# A Nanobody on a HicB Family Antitoxin: Edits at the Interface

The target is a type II toxin-antitoxin system HicB family antitoxin from the Terrabacteria group, possibly one domain of it: MKTKTREAKTLKDYLKFQYPITLYPEIEGGYTVEIKELPGCITQGETLEEALEMIEDAKTAWITVNLELGNPIPLPSTERKYSGRFVVRLPSTLHQQLAEEAERNGVSLNQMVSTLLAERHGKNSRL

The starting binder, a nanobody and the first parent, is numbered sequentially, as is the target, not by an antibody scheme: QVQLVESGGGLVQPGGSLRLSCAASGFTLSLFVMSWVRQAPGEGFEWVSSISGGGSTYDGDSAKGRFTTSRDDAKNTLYLQMSNLQPEDTGVYYCATGPGFRERNEGHSWGQGTQVTVSS

Every structure described here, and every gain, loss or neutral result, is a computational estimate, not a measurement.

## F32→N, S50→I, S52→R

The first variant edits three binder residues. F32, in CDR1, only grazes target Q44. S50 and S52 sit in CDR2, where S50 packs against target I42 and S52 hydrogen-bonds to target E26. The variant is predicted to bind far more weakly than the parent, the best design so far, which therefore stays. The model finds no dependable placement for it, so no new contacts can be read. One plausible reason is bulk: isoleucine and arginine are both much larger than the serines they replace.

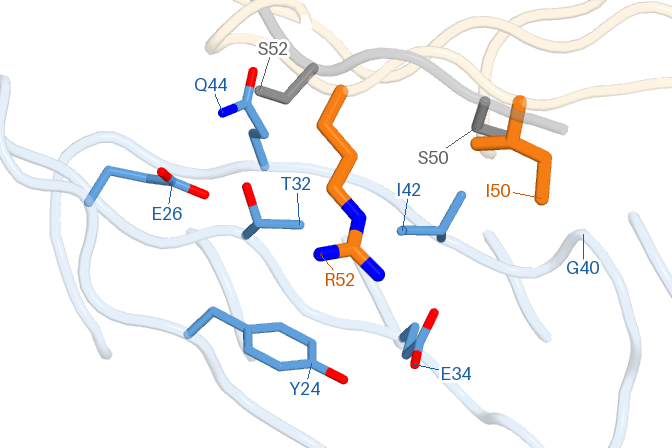
S50→I and S52→R near target residues E26, I42 and Q44, with the old side chains gray, the new ones orange and the target's residues blue. Each close-up shows one of several predicted models, with close polar atoms joined by dashes; the description keeps to bonds found in a majority of the models.

## Y58→N, P99→V

Y58, in CDR2, packs on target Y24, T32 and I42 and also hydrogen-bonds to E26. P99, in CDR3, packs on target A58. With both replaced, the variant underperforms the parent in silico by a large margin, and the parent is kept. Its pose is too uncertain to show what N58 or V99 would touch. Asparagine is smaller than tyrosine and has no aromatic ring, so lost packing at 58 probably contributes, though the pair of edits cannot be separated.

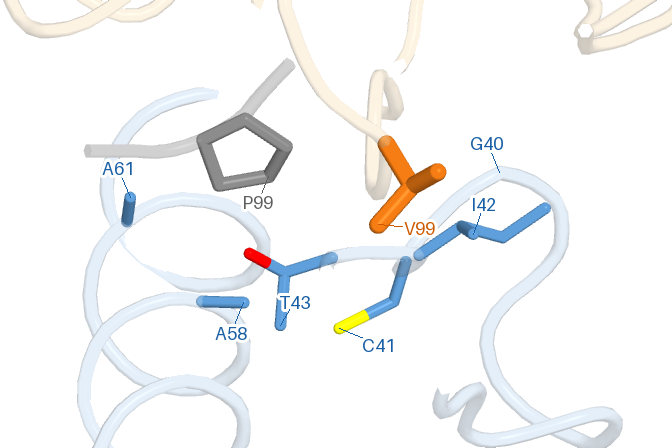
P99→V, with the variant laid onto the earlier design's pose, near target residues G40, I42 and A58.

## V33→L, G54→R

V33, in CDR1, packs on target I42, T43 and Q44. G54, in CDR2, offers only a backbone hydrogen bond to E28. This variant is predicted to bind more tightly than the parent and becomes the new parent. L33 keeps the same three neighbors. R54 packs on E26 and E28, and its side chain hydrogen-bonds to the backbone of G29. A positive charge beside two acidic residues is a likely benefit, but the edits came together and neither can claim the gain.

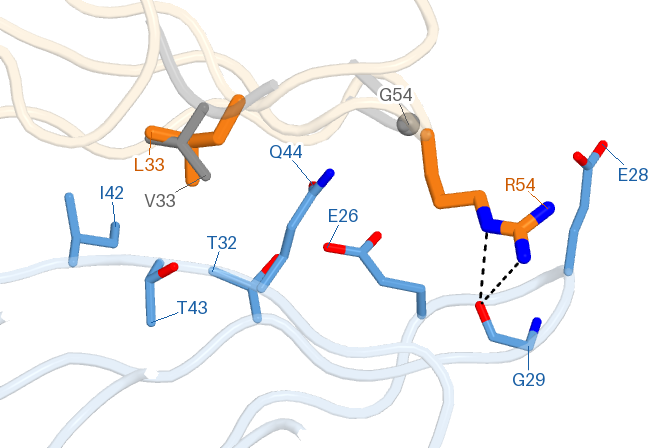
V33→L and G54→R near target residues E26, E28, G29 and I42.

## S52→D, R54→S, S56→A

All three edits fall in CDR2, facing the target's acidic stretch. S52 and S56 each hydrogen-bond to E26, while R54 packs on E26 and E28 and bonds to the backbone of G29. The model makes the variant much less likely to bind, and the parent stands. No reliable pose emerges. The chemistry offers a likely account: the edits add a negative charge near E26, remove a positive one, and take away a hydroxyl.

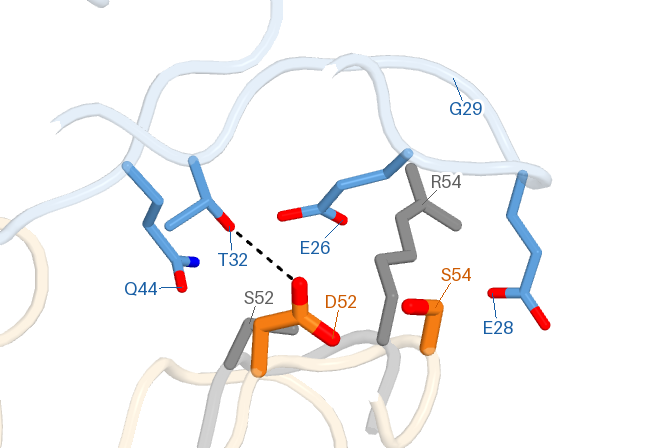
S52→D and R54→S near target residues E26, E28 and G29.

## L33→V, P99→F, G107→L

L33 packs on I42, T43 and Q44; P99 now has only slight contact with G40, I42 and A58; G107, in CDR3, has no steady target contact. The variant is predicted to bind more weakly, so the parent is retained. V33 holds the same neighbors as leucine did, L107 still touches nothing steadily, and F99 packs on target W62. Meanwhile S52 loses its hydrogen bond to E26 and R54 its packing on E28. The new aromatic contact probably does not repay those losses.

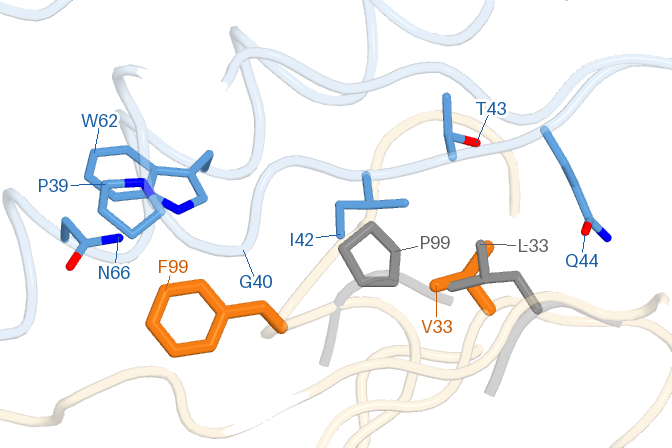
L33→V and P99→F near target residues I42, T43, Q44 and W62.

## S56→H, G107→L

Here S56, hydrogen-bonded to E26, becomes histidine, and G107, without a steady contact, becomes leucine. In silico the variant falls far below the parent, which carries on. Yet H56 makes more contacts than serine did, hydrogen-bonding to E26 and E28 and packing on E26. L107 remains without a steady partner, and S52 loses its hydrogen bond to E26. That single loss seems too small to account for so large a drop; the contacts leave it largely unexplained.

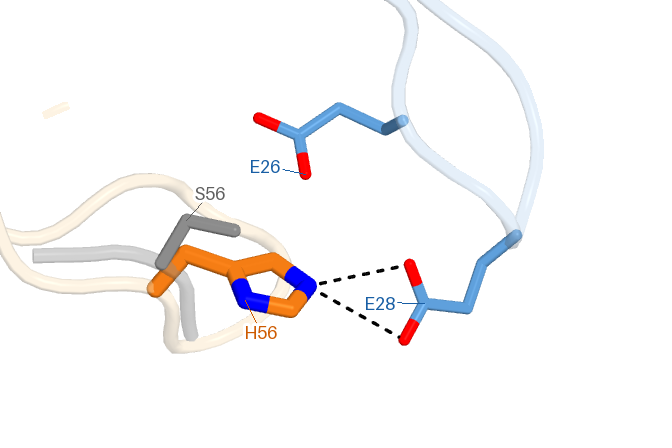
S56→H near target residues E26 and E28.

## S56→V, R102→K

S56 again starts from its hydrogen bond to E26. R102, in CDR3, has no steady target contact. By the model, this variant is less likely to bind than the parent, and it is not carried forward. V56 packs on E26 but cannot hydrogen-bond through its side chain, and K102 gains no steady contact. A nonpolar group against an acidic one is a plausible weakness, although the lysine edit is not isolated.

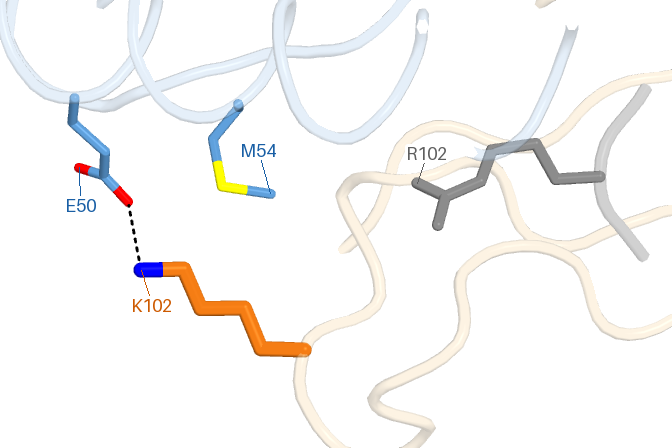
R102→K, with the old binder laid onto the new pose, near target residues E50 and M54.

## S50→I, R54→L, R102→T

S50 packs on I42, R54 engages E26, E28 and the backbone of G29, and R102 lacks a steady contact. Once these are replaced, predicted binding is far weaker, and the parent remains in place. The modelled pose is not trustworthy enough to assign new contacts. Leucine is similar in reach to part of arginine but carries no charge, so it probably suits the acidic neighbors poorly; the other two edits may matter as well.

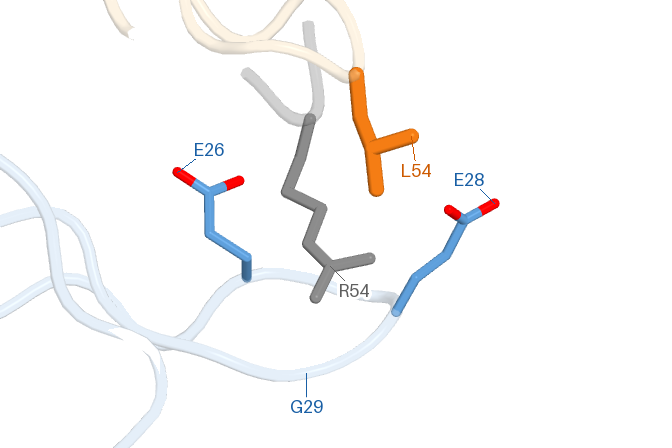
R54→L, with the variant laid onto the earlier design's pose, near target residues E26, E28 and G29.

## S50→P, F101→Y

S50 packs on I42, while F101, in CDR3, has no steady target contact. The resulting variant underperforms by a wide margin in silico, leaving the parent unchanged. Where P50 and Y101 would settle is unclear. Proline is bulkier and more rigid than serine, which may disturb CDR2, but no contact evidence separates its effect from that of tyrosine.

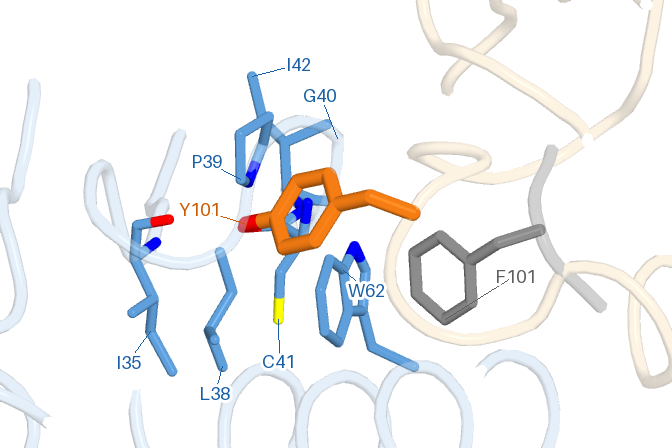
F101→Y, with the variant laid onto the earlier design's pose, near target residues P39, G40 and W62.

## L31→W, G98→W, P99→A

L31, in CDR1, makes a backbone hydrogen bond to Q44. In CDR3, G98 has no steady contact and P99 lightly meets G40, I42 and A58. This variant outperforms the parent in silico and replaces it. W31 keeps the backbone bond, and A99 makes only faint contact with T43 and M54. W98 packs on A58, A61, W62 and V65, with a side-chain hydrogen bond to the backbone of G40. L33 also gains packing on T32, while R54 loses E28. The large aromatic surface of W98 is the likeliest contributor, though it was not tested alone.

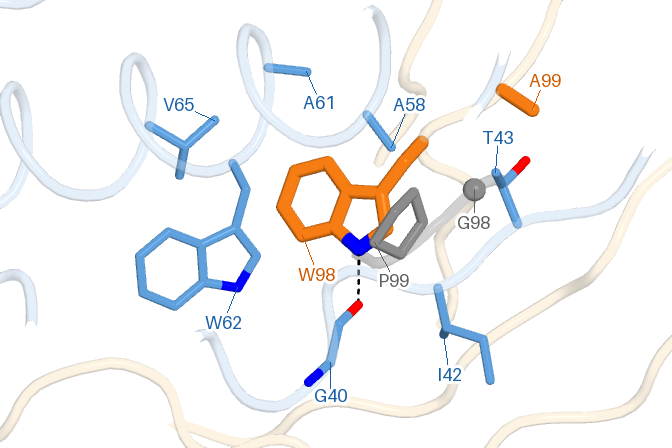
G98→W and P99→A, with the old binder laid onto the new pose, near target residues G40, A58, A61 and W62.

## S50→E, S52→N, S56→K

Three CDR2 serines change at once: S50 packs on I42, and S52 and S56 each hydrogen-bond to E26. The variant is predicted to bind far more weakly, and the parent is kept. It yields no pose from which to read contacts. Glutamate puts a charge where serine met nonpolar I42, a probable mismatch. Lysine's positive charge might have been expected to suit E26, but any such benefit does not rescue the set.

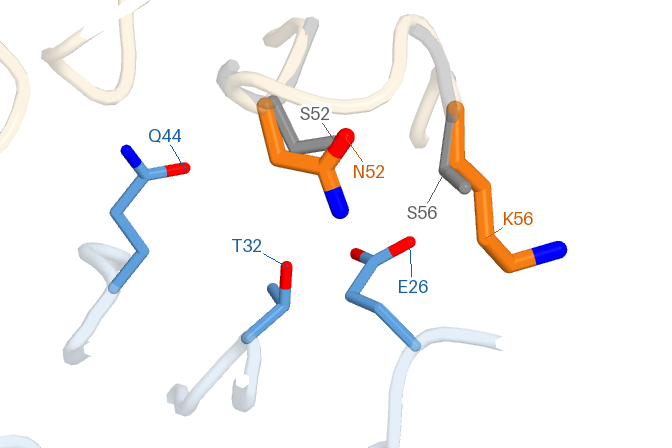
S52→N and S56→K, with the variant laid onto the earlier design's pose, near target residues E26, T32 and Q44.

## S35→G, S52→V

S35, in CDR1, lightly touches I42, and S52 hydrogen-bonds to E26. With glycine and valine in their places, the model makes binding much less likely, so the parent persists. The interface is not confidently resolved. Valine's side chain cannot form the hydrogen bond that serine makes with E26, which is a likely part of the problem; the share due to G35 is unknown.

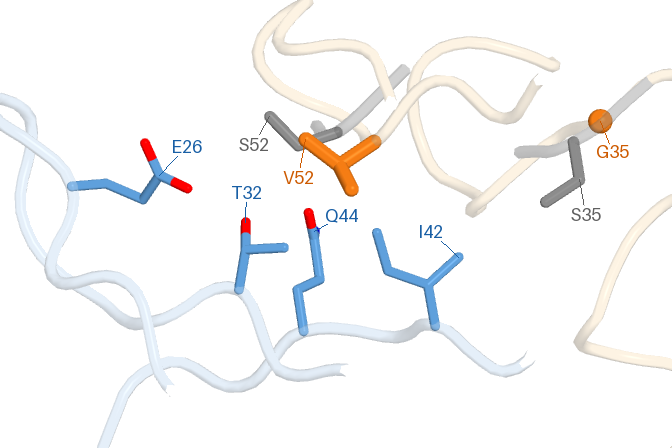
S35→G and S52→V near target residues E26, T32 and I42.

## L33→N, S50→W, E106→Y

L33 now packs on T32, I42, T43 and Q44, S50 packs on I42, and E106, in CDR3, has no steady target contact. The variant is far weaker by prediction, and the parent holds its position. Again the pose is too doubtful for contacts to be named. Asparagine gives up leucine's nonpolar surface, and tryptophan is very much larger than serine; either could be disruptive.

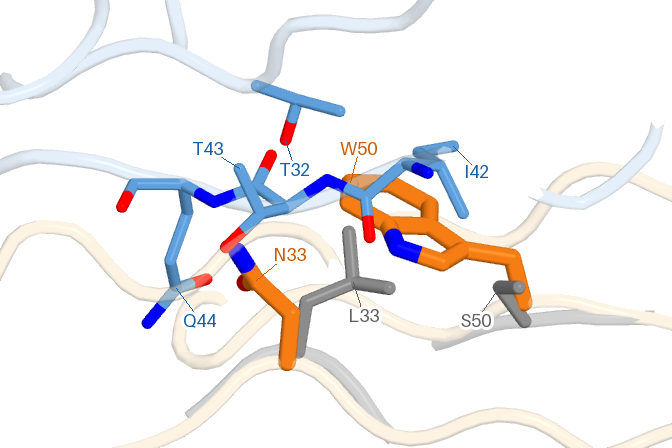
L33→N and S50→W, with the variant laid onto the earlier design's pose, near target residues T32, I42 and T43.

## S35→P, R54→P, F101→V

S35 brushes I42, and F101 has no steady contact. R54 is busier: it packs on E26, hydrogen-bonds to the backbone of G29 and forms a salt bridge with E46. Predicted binding drops sharply, and the parent is not replaced. No trustworthy arrangement is found. Proline at 54 has neither charge nor a polar side chain, so it probably forfeits what arginine supplies, but two other edits accompany it.

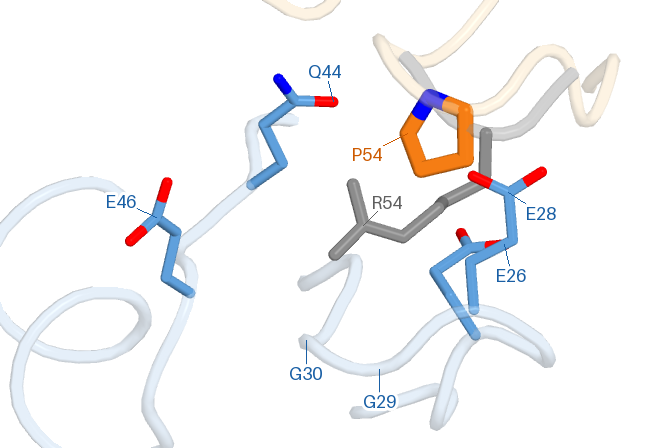
R54→P near target residues E26, G29 and E46.

## F32→Y, Y58→T, G100→L

F32 grazes Q44, Y58 packs on Y24, T32 and I42 and hydrogen-bonds to E26, and G100, in CDR3, slightly touches M54. This variant is predicted to bind more weakly than the parent, which stays. Y32 still grazes Q44, but T58 and L100 have no steady contact. L33 loses T32, while S52 and R54 lose E26. Framework residues gain some: Q39 hydrogen-bonds to N71, and F45 and W110 pack on V65. Losing the tyrosine's aromatic surface likely outweighs these gains.

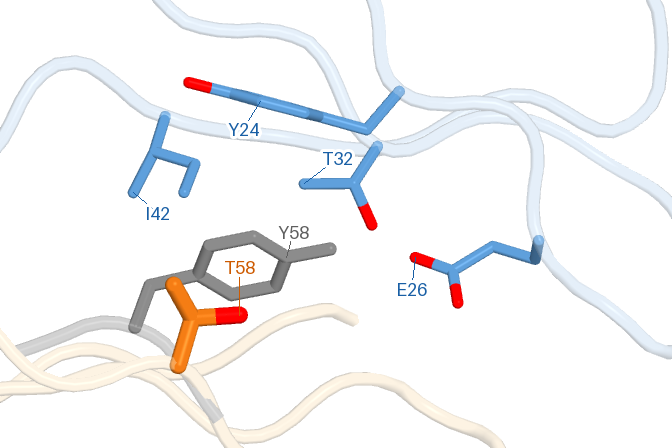
Y58→T near target residues Y24, E26, T32 and I42.

## S35→D, R54→Q

S35 lightly touches I42, and R54 contacts E26, the backbone of G29 and E46. The variant is predicted to bind about as well as the parent, a neutral result, so the parent is retained. D35 still only grazes I42. Q54 packs on E26 and E28 and hydrogen-bonds to the backbone of I27, E28 and G29. L33 loses T32, and W98 loses A58. Glutamine's added hydrogen bonds may offset the lost charge.

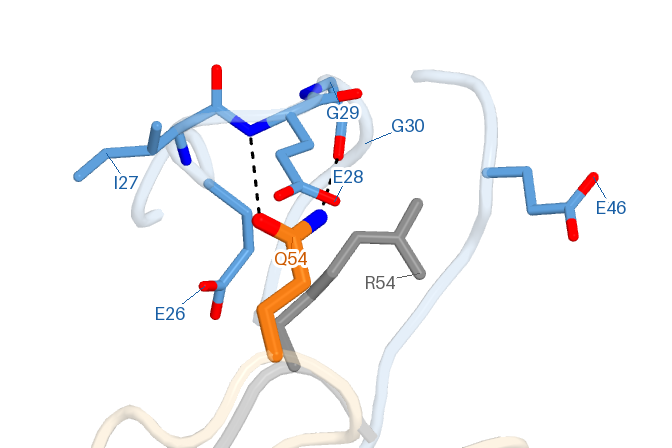
R54→Q near target residues E26, E28, G29 and E46.

## S56→H, G100→L, H108→N

S56 hydrogen-bonds to E26, G100 barely meets M54, and H108, in CDR3, has no steady contact. The variant is predicted to bind more tightly and becomes the new parent. H56 packs on E26 and E28 and hydrogen-bonds to E28; L100 and N108 find no steady partner. F45 gains V65, W47 gains I42, and R54 forms a salt bridge with E26. Histidine's larger polar ring probably suits this acidic edge. The same edit accompanied a large loss earlier, with G107→L on a different parent, so its value appears to depend on context.

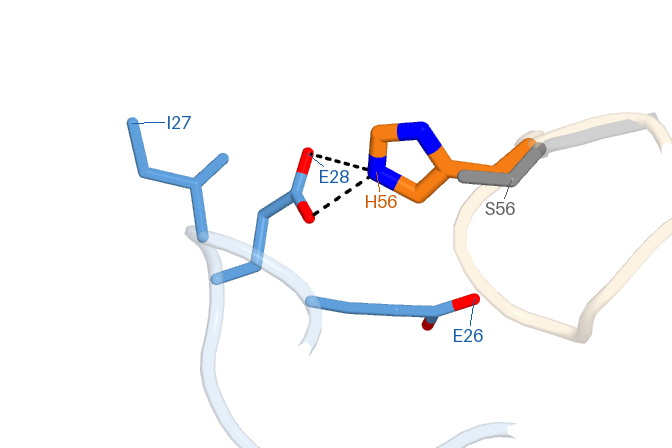
S56→H near target residues E26, I27 and E28.

## L33→I, W98→F

L33 packs on T32, I42, T43 and Q44. W98 packs on A58, A61 and W62 and hydrogen-bonds to the backbone of G40. The variant is predicted to bind far more weakly, and the parent remains. I33 loses T32; F98 keeps A58 and W62 but loses A61 and the hydrogen bond. W47 also loses I42, and S52 and R54 lose E26. Phenylalanine's side chain cannot hydrogen-bond, a likely contributor.

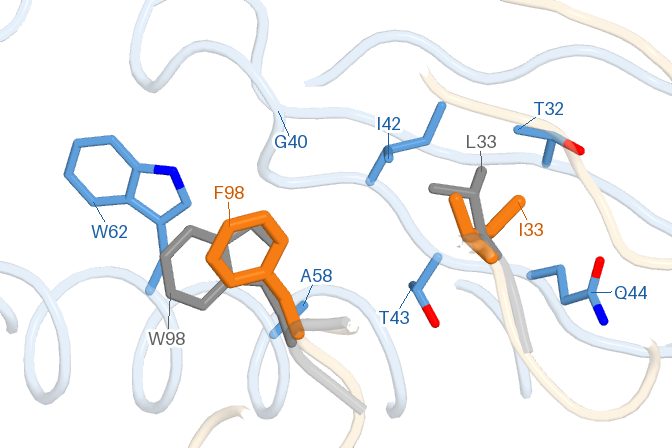
L33→I and W98→F, with the old binder laid onto the new pose, near target residues T32, G40, A58 and W62.

## The final design

The overall best is the variant carrying S56→H, G100→L and H108→N on top of the earlier accepted edits. It is predicted to bind far more tightly than the starting nanobody: QVQLVESGGGLVQPGGSLRLSCAASGFTLSWFLMSWVRQAPGEGFEWVSSISGRGHTYDGDSAKGRFTTSRDDAKNTLYLQMSNLQPEDTGVYYCATWALFRERNEGNSWGQGTQVTVSS

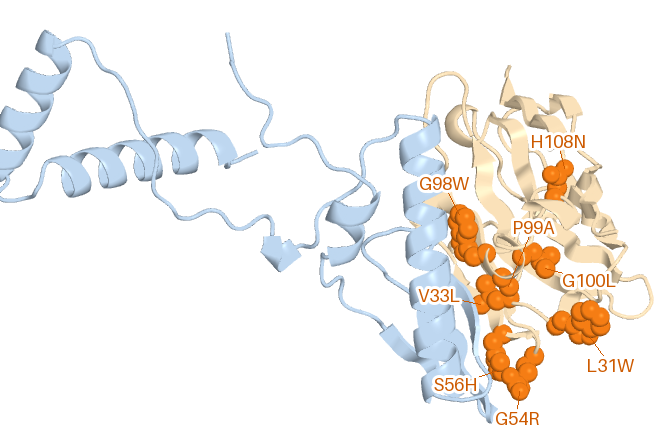
The whole final complex, with the target pale blue, the binder pale orange and the side chains that differ from the start shown as orange spheres.

## What this target wants from a binder

The predictions favor a CDR2 that is polar or positively charged where it meets target E26 and E28. At 54, arginine serves well and glutamine appears tolerable; serine, leucine and proline all came in much weaker variants. S52 is best left alone, since every set replacing it fared far worse. Histidine at 56 is promising only in the later context, and alanine, valine and lysine there accompanied losses.

Small serine is also favored at 50, beside I42: isoleucine, proline, glutamate and tryptophan all appeared in far weaker sets. Y58 should stay aromatic, because asparagine and threonine both accompanied losses. At 33, leucine is the safest choice, although valine keeps its main contacts and no edit there was tested alone.

In CDR3, a tryptophan at 98 offers broad aromatic packing on A58, A61 and W62 plus a hydrogen bond to G40's backbone. Phenylalanine seems a poor substitute, with the caveat that L33 changed too. F101 and R102 also deserve keeping: in the final model F101 packs on A61, T64 and V65, and R102 pairs with D57. Avoid bulk at 50, negative charge near E26, and trading established CDR2 contacts for a single new one elsewhere.